Engineer: The target is a DUF2187 domain-containing protein from Eubacterium, possibly just one domain of it: MTMTEFDKLKIGDEVVLNGHCKRNAGVHCTVISIDGFNRTVDIQTVNNEPIYISCGNKTGIKTIWNTFSYQSINLA

The starting design is an 83-residue minibinder: SSAALRALVEEVKENAGEEFGDPIEILNFLQASLEELGQELPKRIESALLEANREGKKIEEVIEILERLLKEVEAEDAAASNN

In silico complex, binder last:
């Protein structure tokens, strides 16, 4: 999302990971906390769907919680 | 040692613009990969990636910053090994 769109985001909003990491594309998450200064969010997946930390066809670290840039999320 | 960090930064460079499109994706990858090896990401690199994200820097500039900072870390590591 843009910086302007991010500045309207609220805790509890549903977001979707965009295509920066192909394995994460389309994963729905809930916003848990917001860092307005860095424009990052902590999210948790809606259905405990795993998030890949690295996606370059190598073994990635999987989690259900992570921090993402405003650039890597869209409103669901 | 900085050898693991060098290898990870080379992977970021090889995949820049496709798998790593913003500095937080790079930060997450570096932190998670080093944590698996029982290592910490140098604070100067973490801070630089956070700043690059706040400023919306292009991936090419982010890669240049990473390489510069990694060379500083490598130089410090080499100096410590000589003492």
């Amino acid at each position: 999302m843009t910086m302007t769109e991010f500045d309207k985001l609220k805790i509890g909003d549903e977001v979707v990971l965009n295509g920066h990491c192909k394995r994460n594309a389309g994963v729905h998450c809930t916003v848990i906390s917001i860092d307005g200064f860095n424009r990052t969010v902590d999210i948790q997946t809606v259905n405990n769907e795993p998030i890949y930390i690295s996606c370059g066809n190598k073994t990635g670290i999987k989690t259900i919680w992570n921090t993402f840039s405003y650039q890597s999320i869209n409103l669901a | 040692s900085s050898a693991a960090l060098r290898a990870l930064v080379e992977e970021v460079k090889e995949n820049a613009g496709e798998e790593f499109g913003d500095p937080i994706e790079i930060l997450n990858f570096l932190q998670a990969s080093l944590e698996e090896l029982g290592q910490e990401l140098p604070k100067r690199i973490e801070s630089a990636l956070l700043e690059a994200n706040r400023e919306g820097k292009k991936i090419e500039e982010v890669i240049e910053i990473l390489e510069r900072l990694l060379k500083e870390v490598e130089a410090e590591d080499a100096a410590a090994s000589n003492n």

Where do they meet?

Analyst: The site includes the target's H20 to R23, F37 to T40, I53 to G56 and N66 to S72. The binder reaches it with the loop holding E18, E19 and D22, with I24, E25, N28 and F29 on helix 2, and with N53 and R54 on helix 3. Every structure, gain, loss and tie here is a computational estimate, not a measurement.

Engineer: Could E11L, D22I and S33N together weaken the interaction?

Analyst: Yes, a large loss is predicted, with no reliable pose. Of the three, only loop residue D22 had steady contacts, hydrogen-bonding to target H20 and S72 and resting against Q71. Isoleucine cannot make those bonds, a plausible cause.

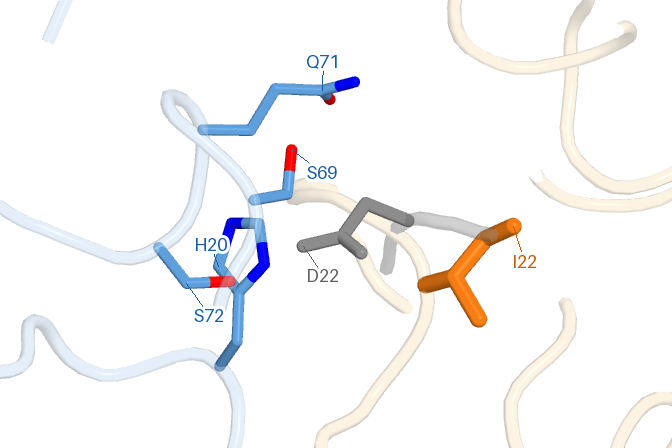
D22I laid onto the parent's pose near target H20, Q71 and S72, with the old side chain gray, the new orange and target residues blue. In every panel, a dashed line is a polar contact in that particular model; the discussion ignores those that don't recur across predictions.

Engineer: With E11I and R54Q, is binding tightened or loosened?

Analyst: Loosened, by the look of the prediction. Position 11, on helix 1, stays off the target. Q54 keeps arginine's hydrogen bond to target N38 but loses its packing on F37 and N38, perhaps for lack of reach. The pose shifts too.

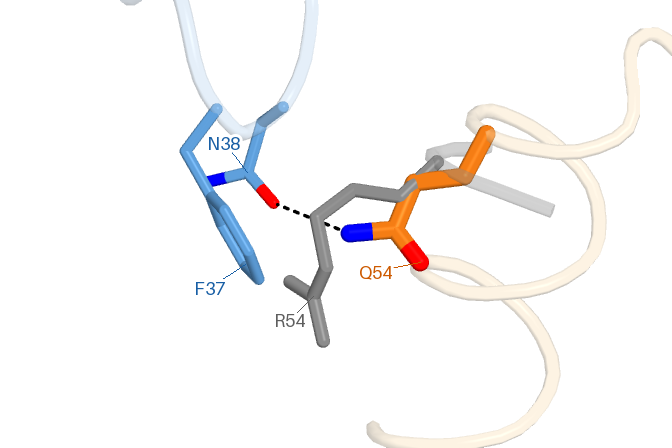
R54Q beside target F37 and N38.

Engineer: Would E19A, I24L and R54H count as affinity-maturing?

Analyst: No, predicted affinity erodes sharply, and the placement becomes uncertain. E19 lay against target G56, I24 against T40, F68 and S69, and R54 against F37 and N38. Even leucine changes the branching at 24, but any of the three could be responsible.

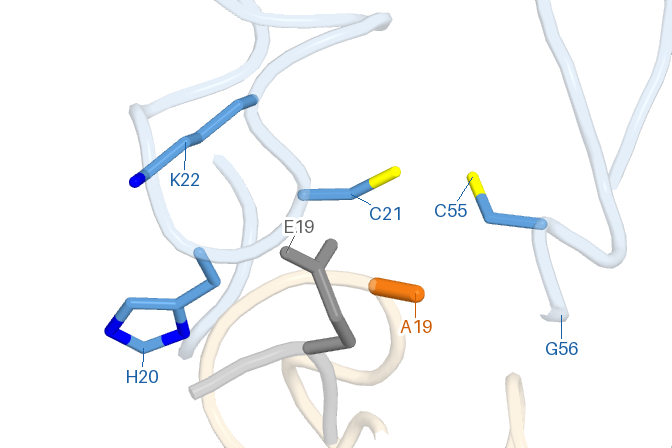
E19A near target H20, K22, C55 and G56.

Engineer: Choose a label for E11G, E25W and N53Q: beneficial, detrimental or neutral.

Analyst: Detrimental, as modelled. E25 only leaned on target H20, whereas tryptophan also spreads over C21, I53 to C55 and F68 and hydrogen-bonds to S72. However, Q53 loses asparagine's bond to target Q71, and glycine may destabilize helix 1. Added contact does not guarantee a better mutant.

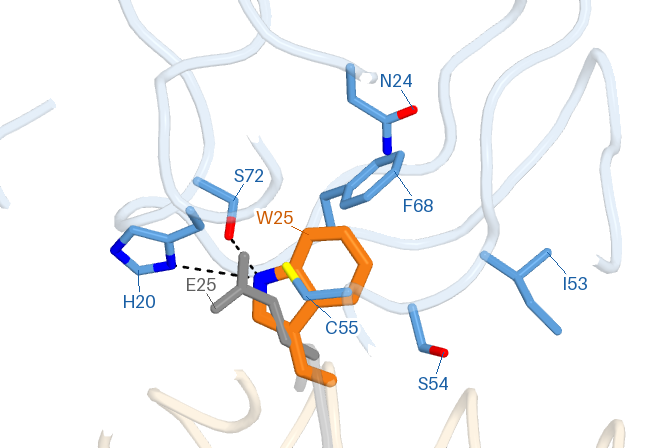
E25W among target H20, I53, S54, C55, F68 and S72.

Engineer: Could E11A and E25A weaken the interaction?

Analyst: Unlikely; predicted binding stays similar, and the parent stands. Position 11 still touches nothing steadily. A25 gives up target H20, while binder E19 and S33 gain hydrogen bonds to target S54 and the G56 backbone. The glutamate at 25 appears dispensable.

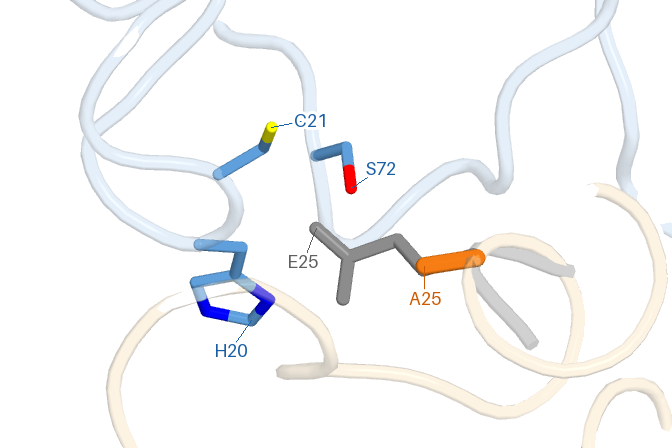
E25A near target H20, C21 and S72.

Engineer: Do E19M, I24L and R54A tighten or loosen binding?

Analyst: They loosen it greatly in the prediction, which settles on no pose. Methionine removes the charge at 19, and alanine cannot reach target F37 or bond to N38 as arginine did. These same three positions have again changed together, so their effects remain entangled.

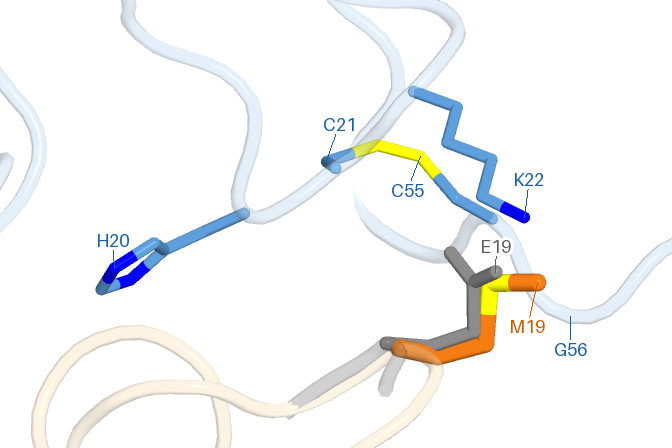
E19M laid onto the parent's pose near target H20, K22, C55 and G56.

Engineer: Would E19K with E25R mature affinity?

Analyst: No, computed affinity falls steeply, without a dependable pose. The glutamates lay against target G56 and H20. Reversing both charges near the target's basic K22 and R23 may cause repulsion.

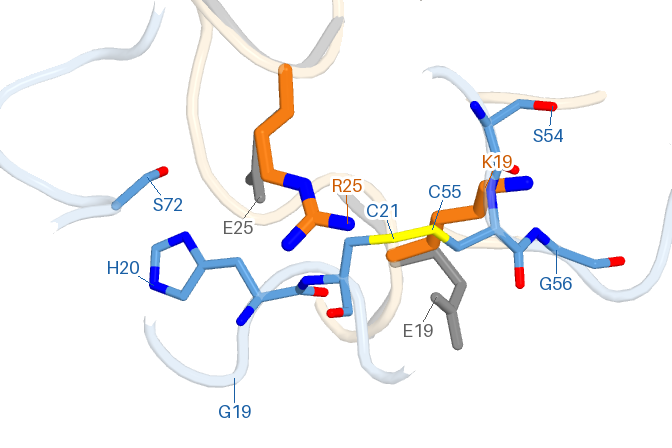
E25R and E19K laid onto the parent's pose near target H20, C21 and S54 to G56.

Engineer: Which label suits D22Y, A32I and R54I?

Analyst: Strongly detrimental, by prediction, with no trustworthy pose. A32, on helix 2, only grazed target I53 and I61. The likelier problem is replacing two hydrogen-bonding residues: tyrosine is far bulkier than the aspartate by target H20 and S72, and isoleucine offers N38 no polar partner.

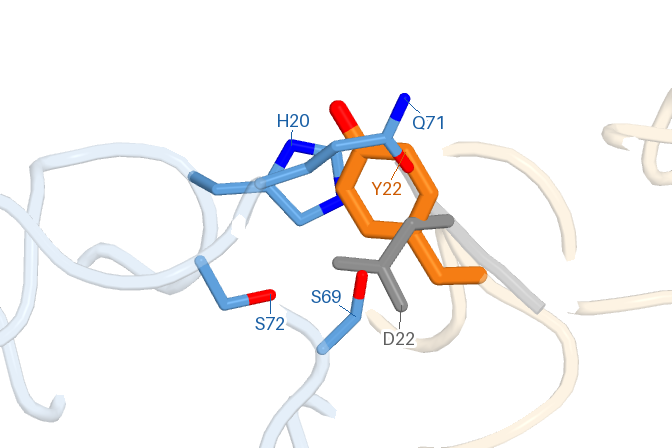
D22Y near target H20, S69, Q71 and S72.

Engineer: Could D22I, N28H and L50M weaken the interaction?

Analyst: Yes, it likely weakens greatly; the model cannot place this mutant reliably. D22's bonding group goes again, and histidine may not reproduce N28's hydrogen bond to the target's T67 backbone. L50, on helix 3, only brushed target N38.

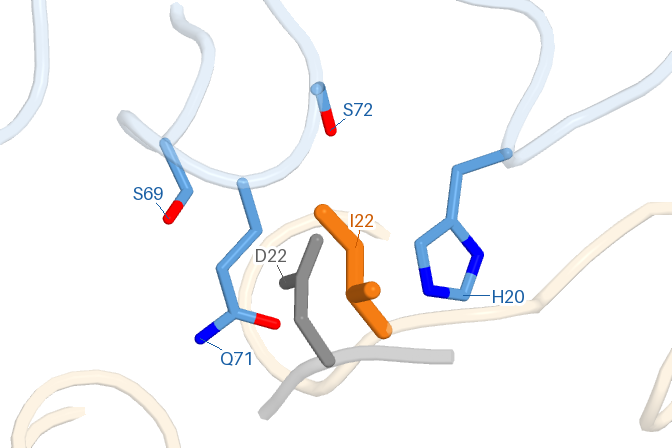
D22I near target H20, S69, Q71 and S72.

Engineer: With E14A and Q31R, is binding tightened or loosened?

Analyst: Tightened, by the look of the prediction, so this mutant becomes the parent. Neither position, on helices 1 and 2, contacts the target steadily before or after, and binder E25 loses its packing on target H20. The contacts don't explain the gain, though alanine generally favors helices.

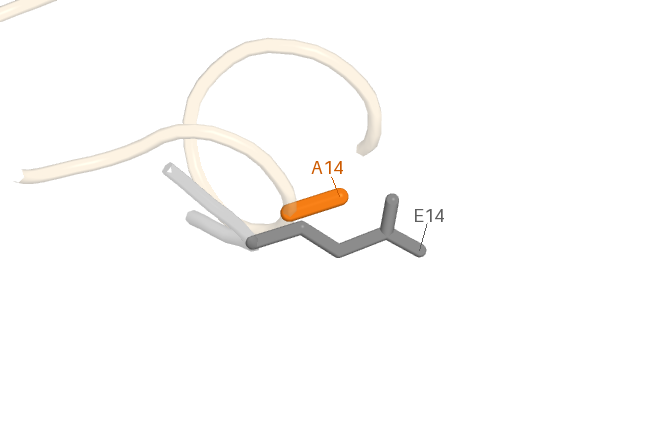
E14A, with no target residue close enough to be drawn.

Engineer: Would F20Y, N53F and R54M be affinity-maturing?

Analyst: No, predicted affinity erodes heavily, and no clear pose emerges. Loop residue F20 just skimmed target S54. N53, however, hydrogen-bonded to target S69, Q71 and the N38 backbone, and R54 to N38. Hydrophobic replacements probably leave that polar patch unsatisfied.

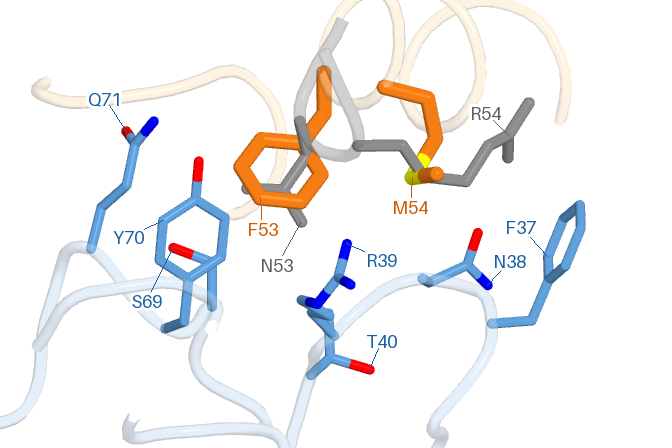
N53F and R54M near target F37 to T40 and S69 to Q71.

Engineer: What label goes on F29W, L50E and N53S?

Analyst: Very detrimental, as computed, with the pose unresolved. In this parent, F29 covers target S54 to G56 and L50 rests on N38. Tryptophan may crowd the former, glutamate brings charge to the latter, and serine may be too short for N53's bonds.

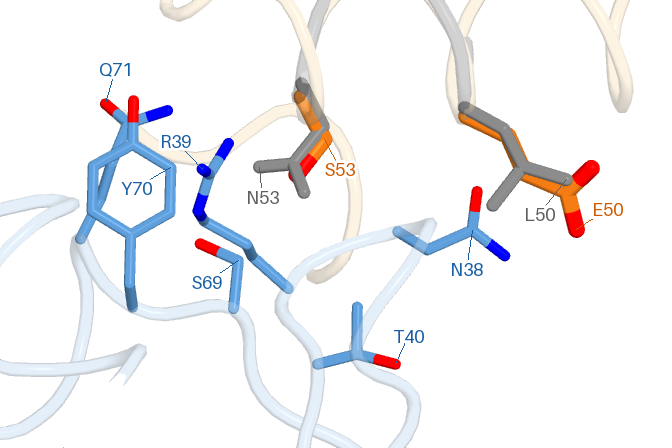
N53S and L50E near target N38, T40, S69 and Q71.

Engineer: Could E10D, P23A and Q39M weaken the interaction?

Analyst: Unlikely; they are predicted to strengthen it, and all are carried forward. P23, early in helix 2, grazed target Q71, and alanine has no steady contact. Neither does position 10 on helix 1 or 39 in a loop, before or after. The interface offers no clear explanation.

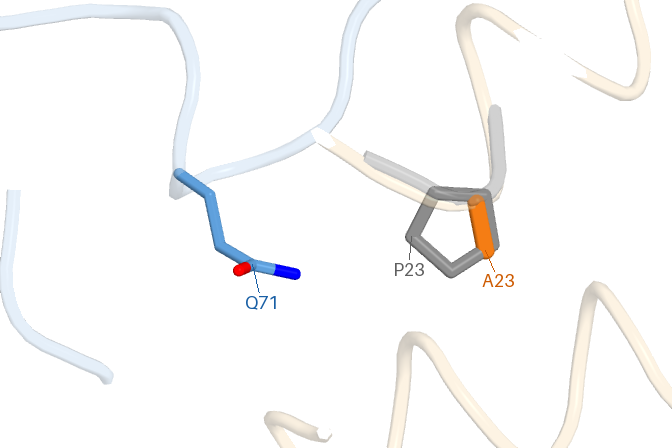
P23A beside target Q71.

Engineer: Do E25D, K58P and S81G tighten or loosen binding?

Analyst: They tighten it, according to the model, giving a new parent. E25 lightly touched target H20, C21, F68 and S72; the shorter aspartate keeps the charge and brushes only C21 and F68. Loop positions 58 and 81 stay off the target. Proline might stiffen its loop, but no substitution can be credited alone.

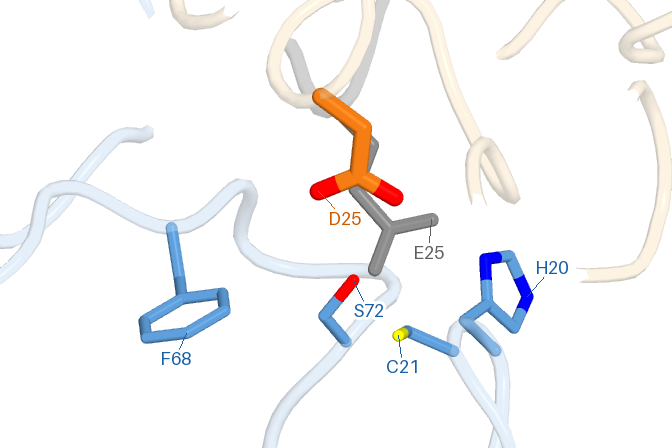
E25D near target H20, C21, F68 and S72.

Engineer: Would N28L and the binder's G56L mature affinity?

Analyst: No, predicted affinity drops sharply. L28 cannot make asparagine's bond to the target's T67 backbone and only skims N66 and T67. L56 turns a faint loop contact into packing on target Y70, but binder E19 loses a salt bridge to target R23, and I24 leaves T67. The new packing seems not to repay those losses.

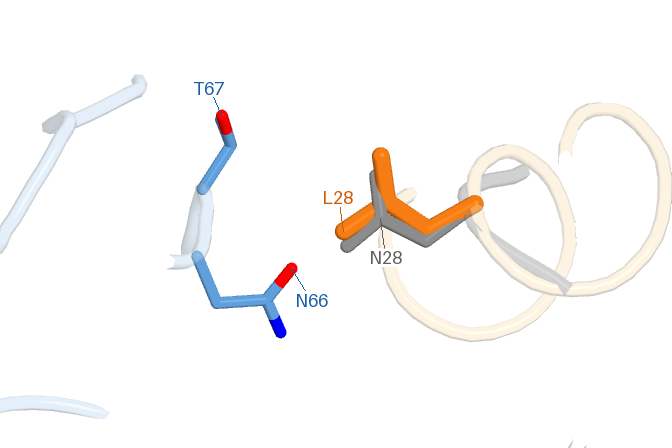
N28L beside target N66 and T67.

Engineer: How would you label D22F, I24E and E36L?

Analyst: Severely detrimental, by prediction, with no convincing pose. Phenylalanine removes D22's bond to target S72. Glutamate puts a charge where I24 nestled against target T40 and T67 to S69, probably costly to bury. E36, on helix 2, had rested on target C55.

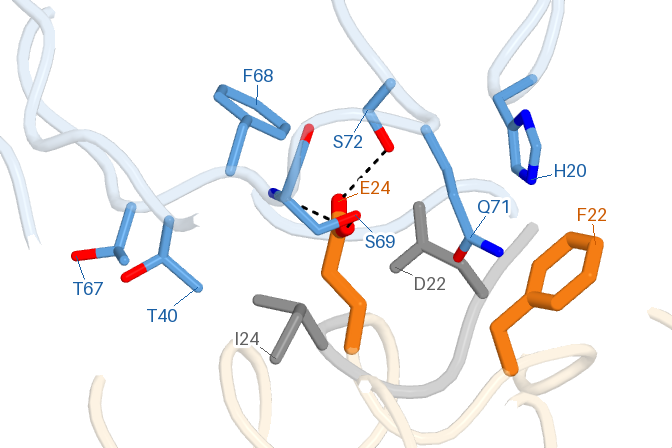
I24E and D22F near target H20, T40, T67 to S69 and S72.

Engineer: Could E18W, F29S and S33N weaken the interaction?

Analyst: Yes, it likely weakens. W18 only grazes target H20 to K22, as glutamate did. S29 exchanges the ring's coverage of target S54 to G56 for a hydrogen bond to the S54 backbone. N33 trades serine's bond to the target's G56 backbone for packing on C55, which binder E36 leaves. Losing the ring may be the main cost.

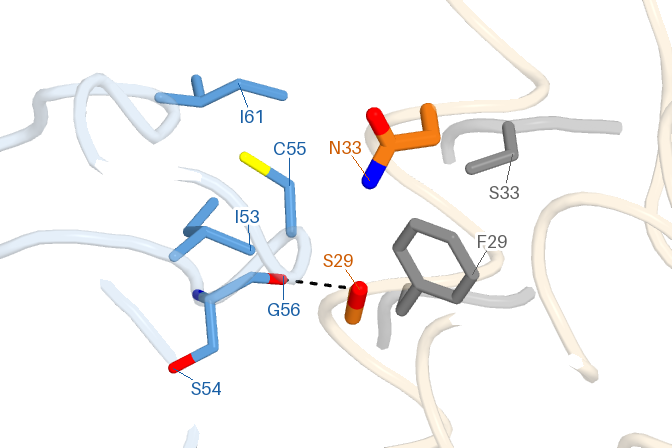
F29S and S33N near target I53 to G56 and I61.

Engineer: With E19Y, F29Q and L50Q, is binding tightened or loosened?

Analyst: Much loosened, as modelled, and the pose shifts. Y19 lies on target C55 and G56 but forfeits glutamate's salt bridge to R23 and hydrogen bond to S54. Q29 bonds to target S54 and the N57 backbone while leaving C55 and G56, and Q50 hardly reaches N38. Again, polar bonds at 29 don't appear to replace the ring.

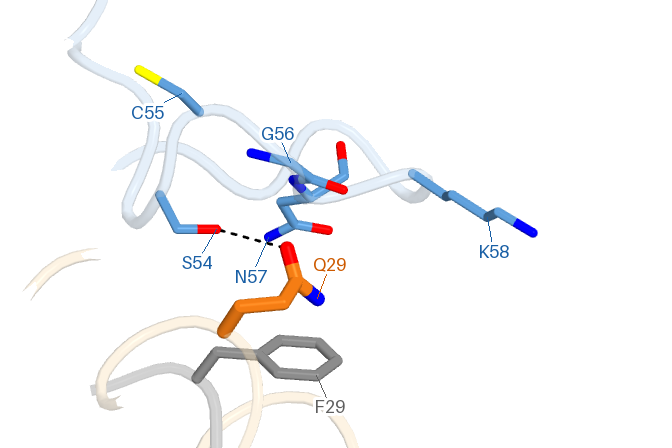
F29Q beside target S54 to K58.

Engineer: Would E18D, D22N and E36Q be affinity-maturing?

Analyst: No, predicted affinity erodes. Yet D18 gains a salt bridge to target K22, and N22 keeps the S72 bond while adding a bond to H20 and packing on Q71. Q36 drifts off target C55, and binder I24 loses T67. Those losses, or removing two negative charges, may matter, but the contacts don't settle it.

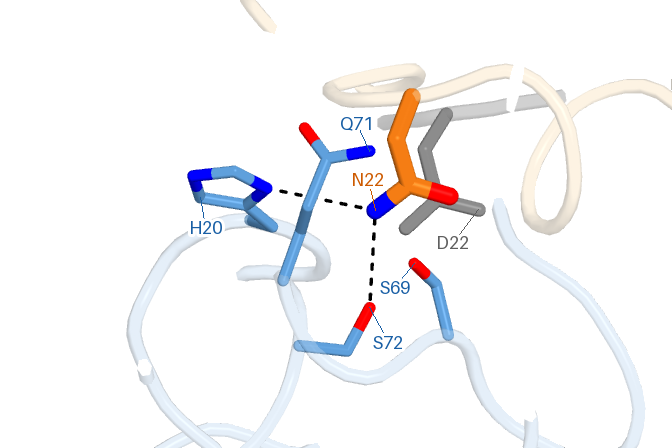
D22N near target H20, S69, Q71 and S72.

Engineer: Which design comes out best overall?

Analyst: The parent carrying E10D, E14A, P23A, E25D, Q31R, Q39M, K58P and S81G, predicted to bind far better than the start, with a confidently modelled interface: SSAALRALVDEVKANAGEEFGDAIDILNFLRASLEELGMELPKRIESALLEANREGKPIEEVIEILERLLKEVEAEDAAAGNN

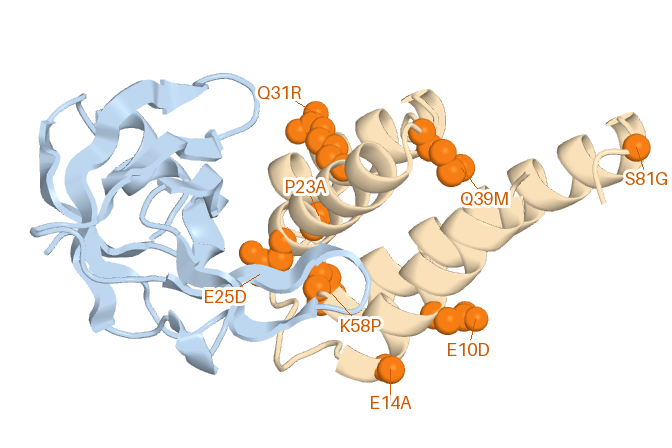
The final complex, with the target pale blue, the binder pale orange and side chains that differ from the start as orange spheres.

Engineer: What does this target want from a binder?

Analyst: The predictions favor an acidic loop, with E19 pairing with target R23 and S54, and D22 bonding to S72, beside a backbone bond from binder G21 to target H20. On helix 2 they favor branched, hydrophobic I24 against target T40 and T67 to S69, and aromatic F29 over S54 to G56. Around these, compact polar N28 and S33 bond to the target backbone, and E36 rests on C55. On helix 3 they favor L50 against target N38, the amide of N53 bonding to N38, S69 and Q71, and long R54 across F37 and N38.

They disfavor hydrophobic replacements for the hydrogen-bonding residues, polar side chains at 24 or 29, and positive charge at 19 and 25 together. Substitutions always came in groups, so these preferences are inferences. The predicted gains came from changes at the rim or away from the target, with the central contacts left in place.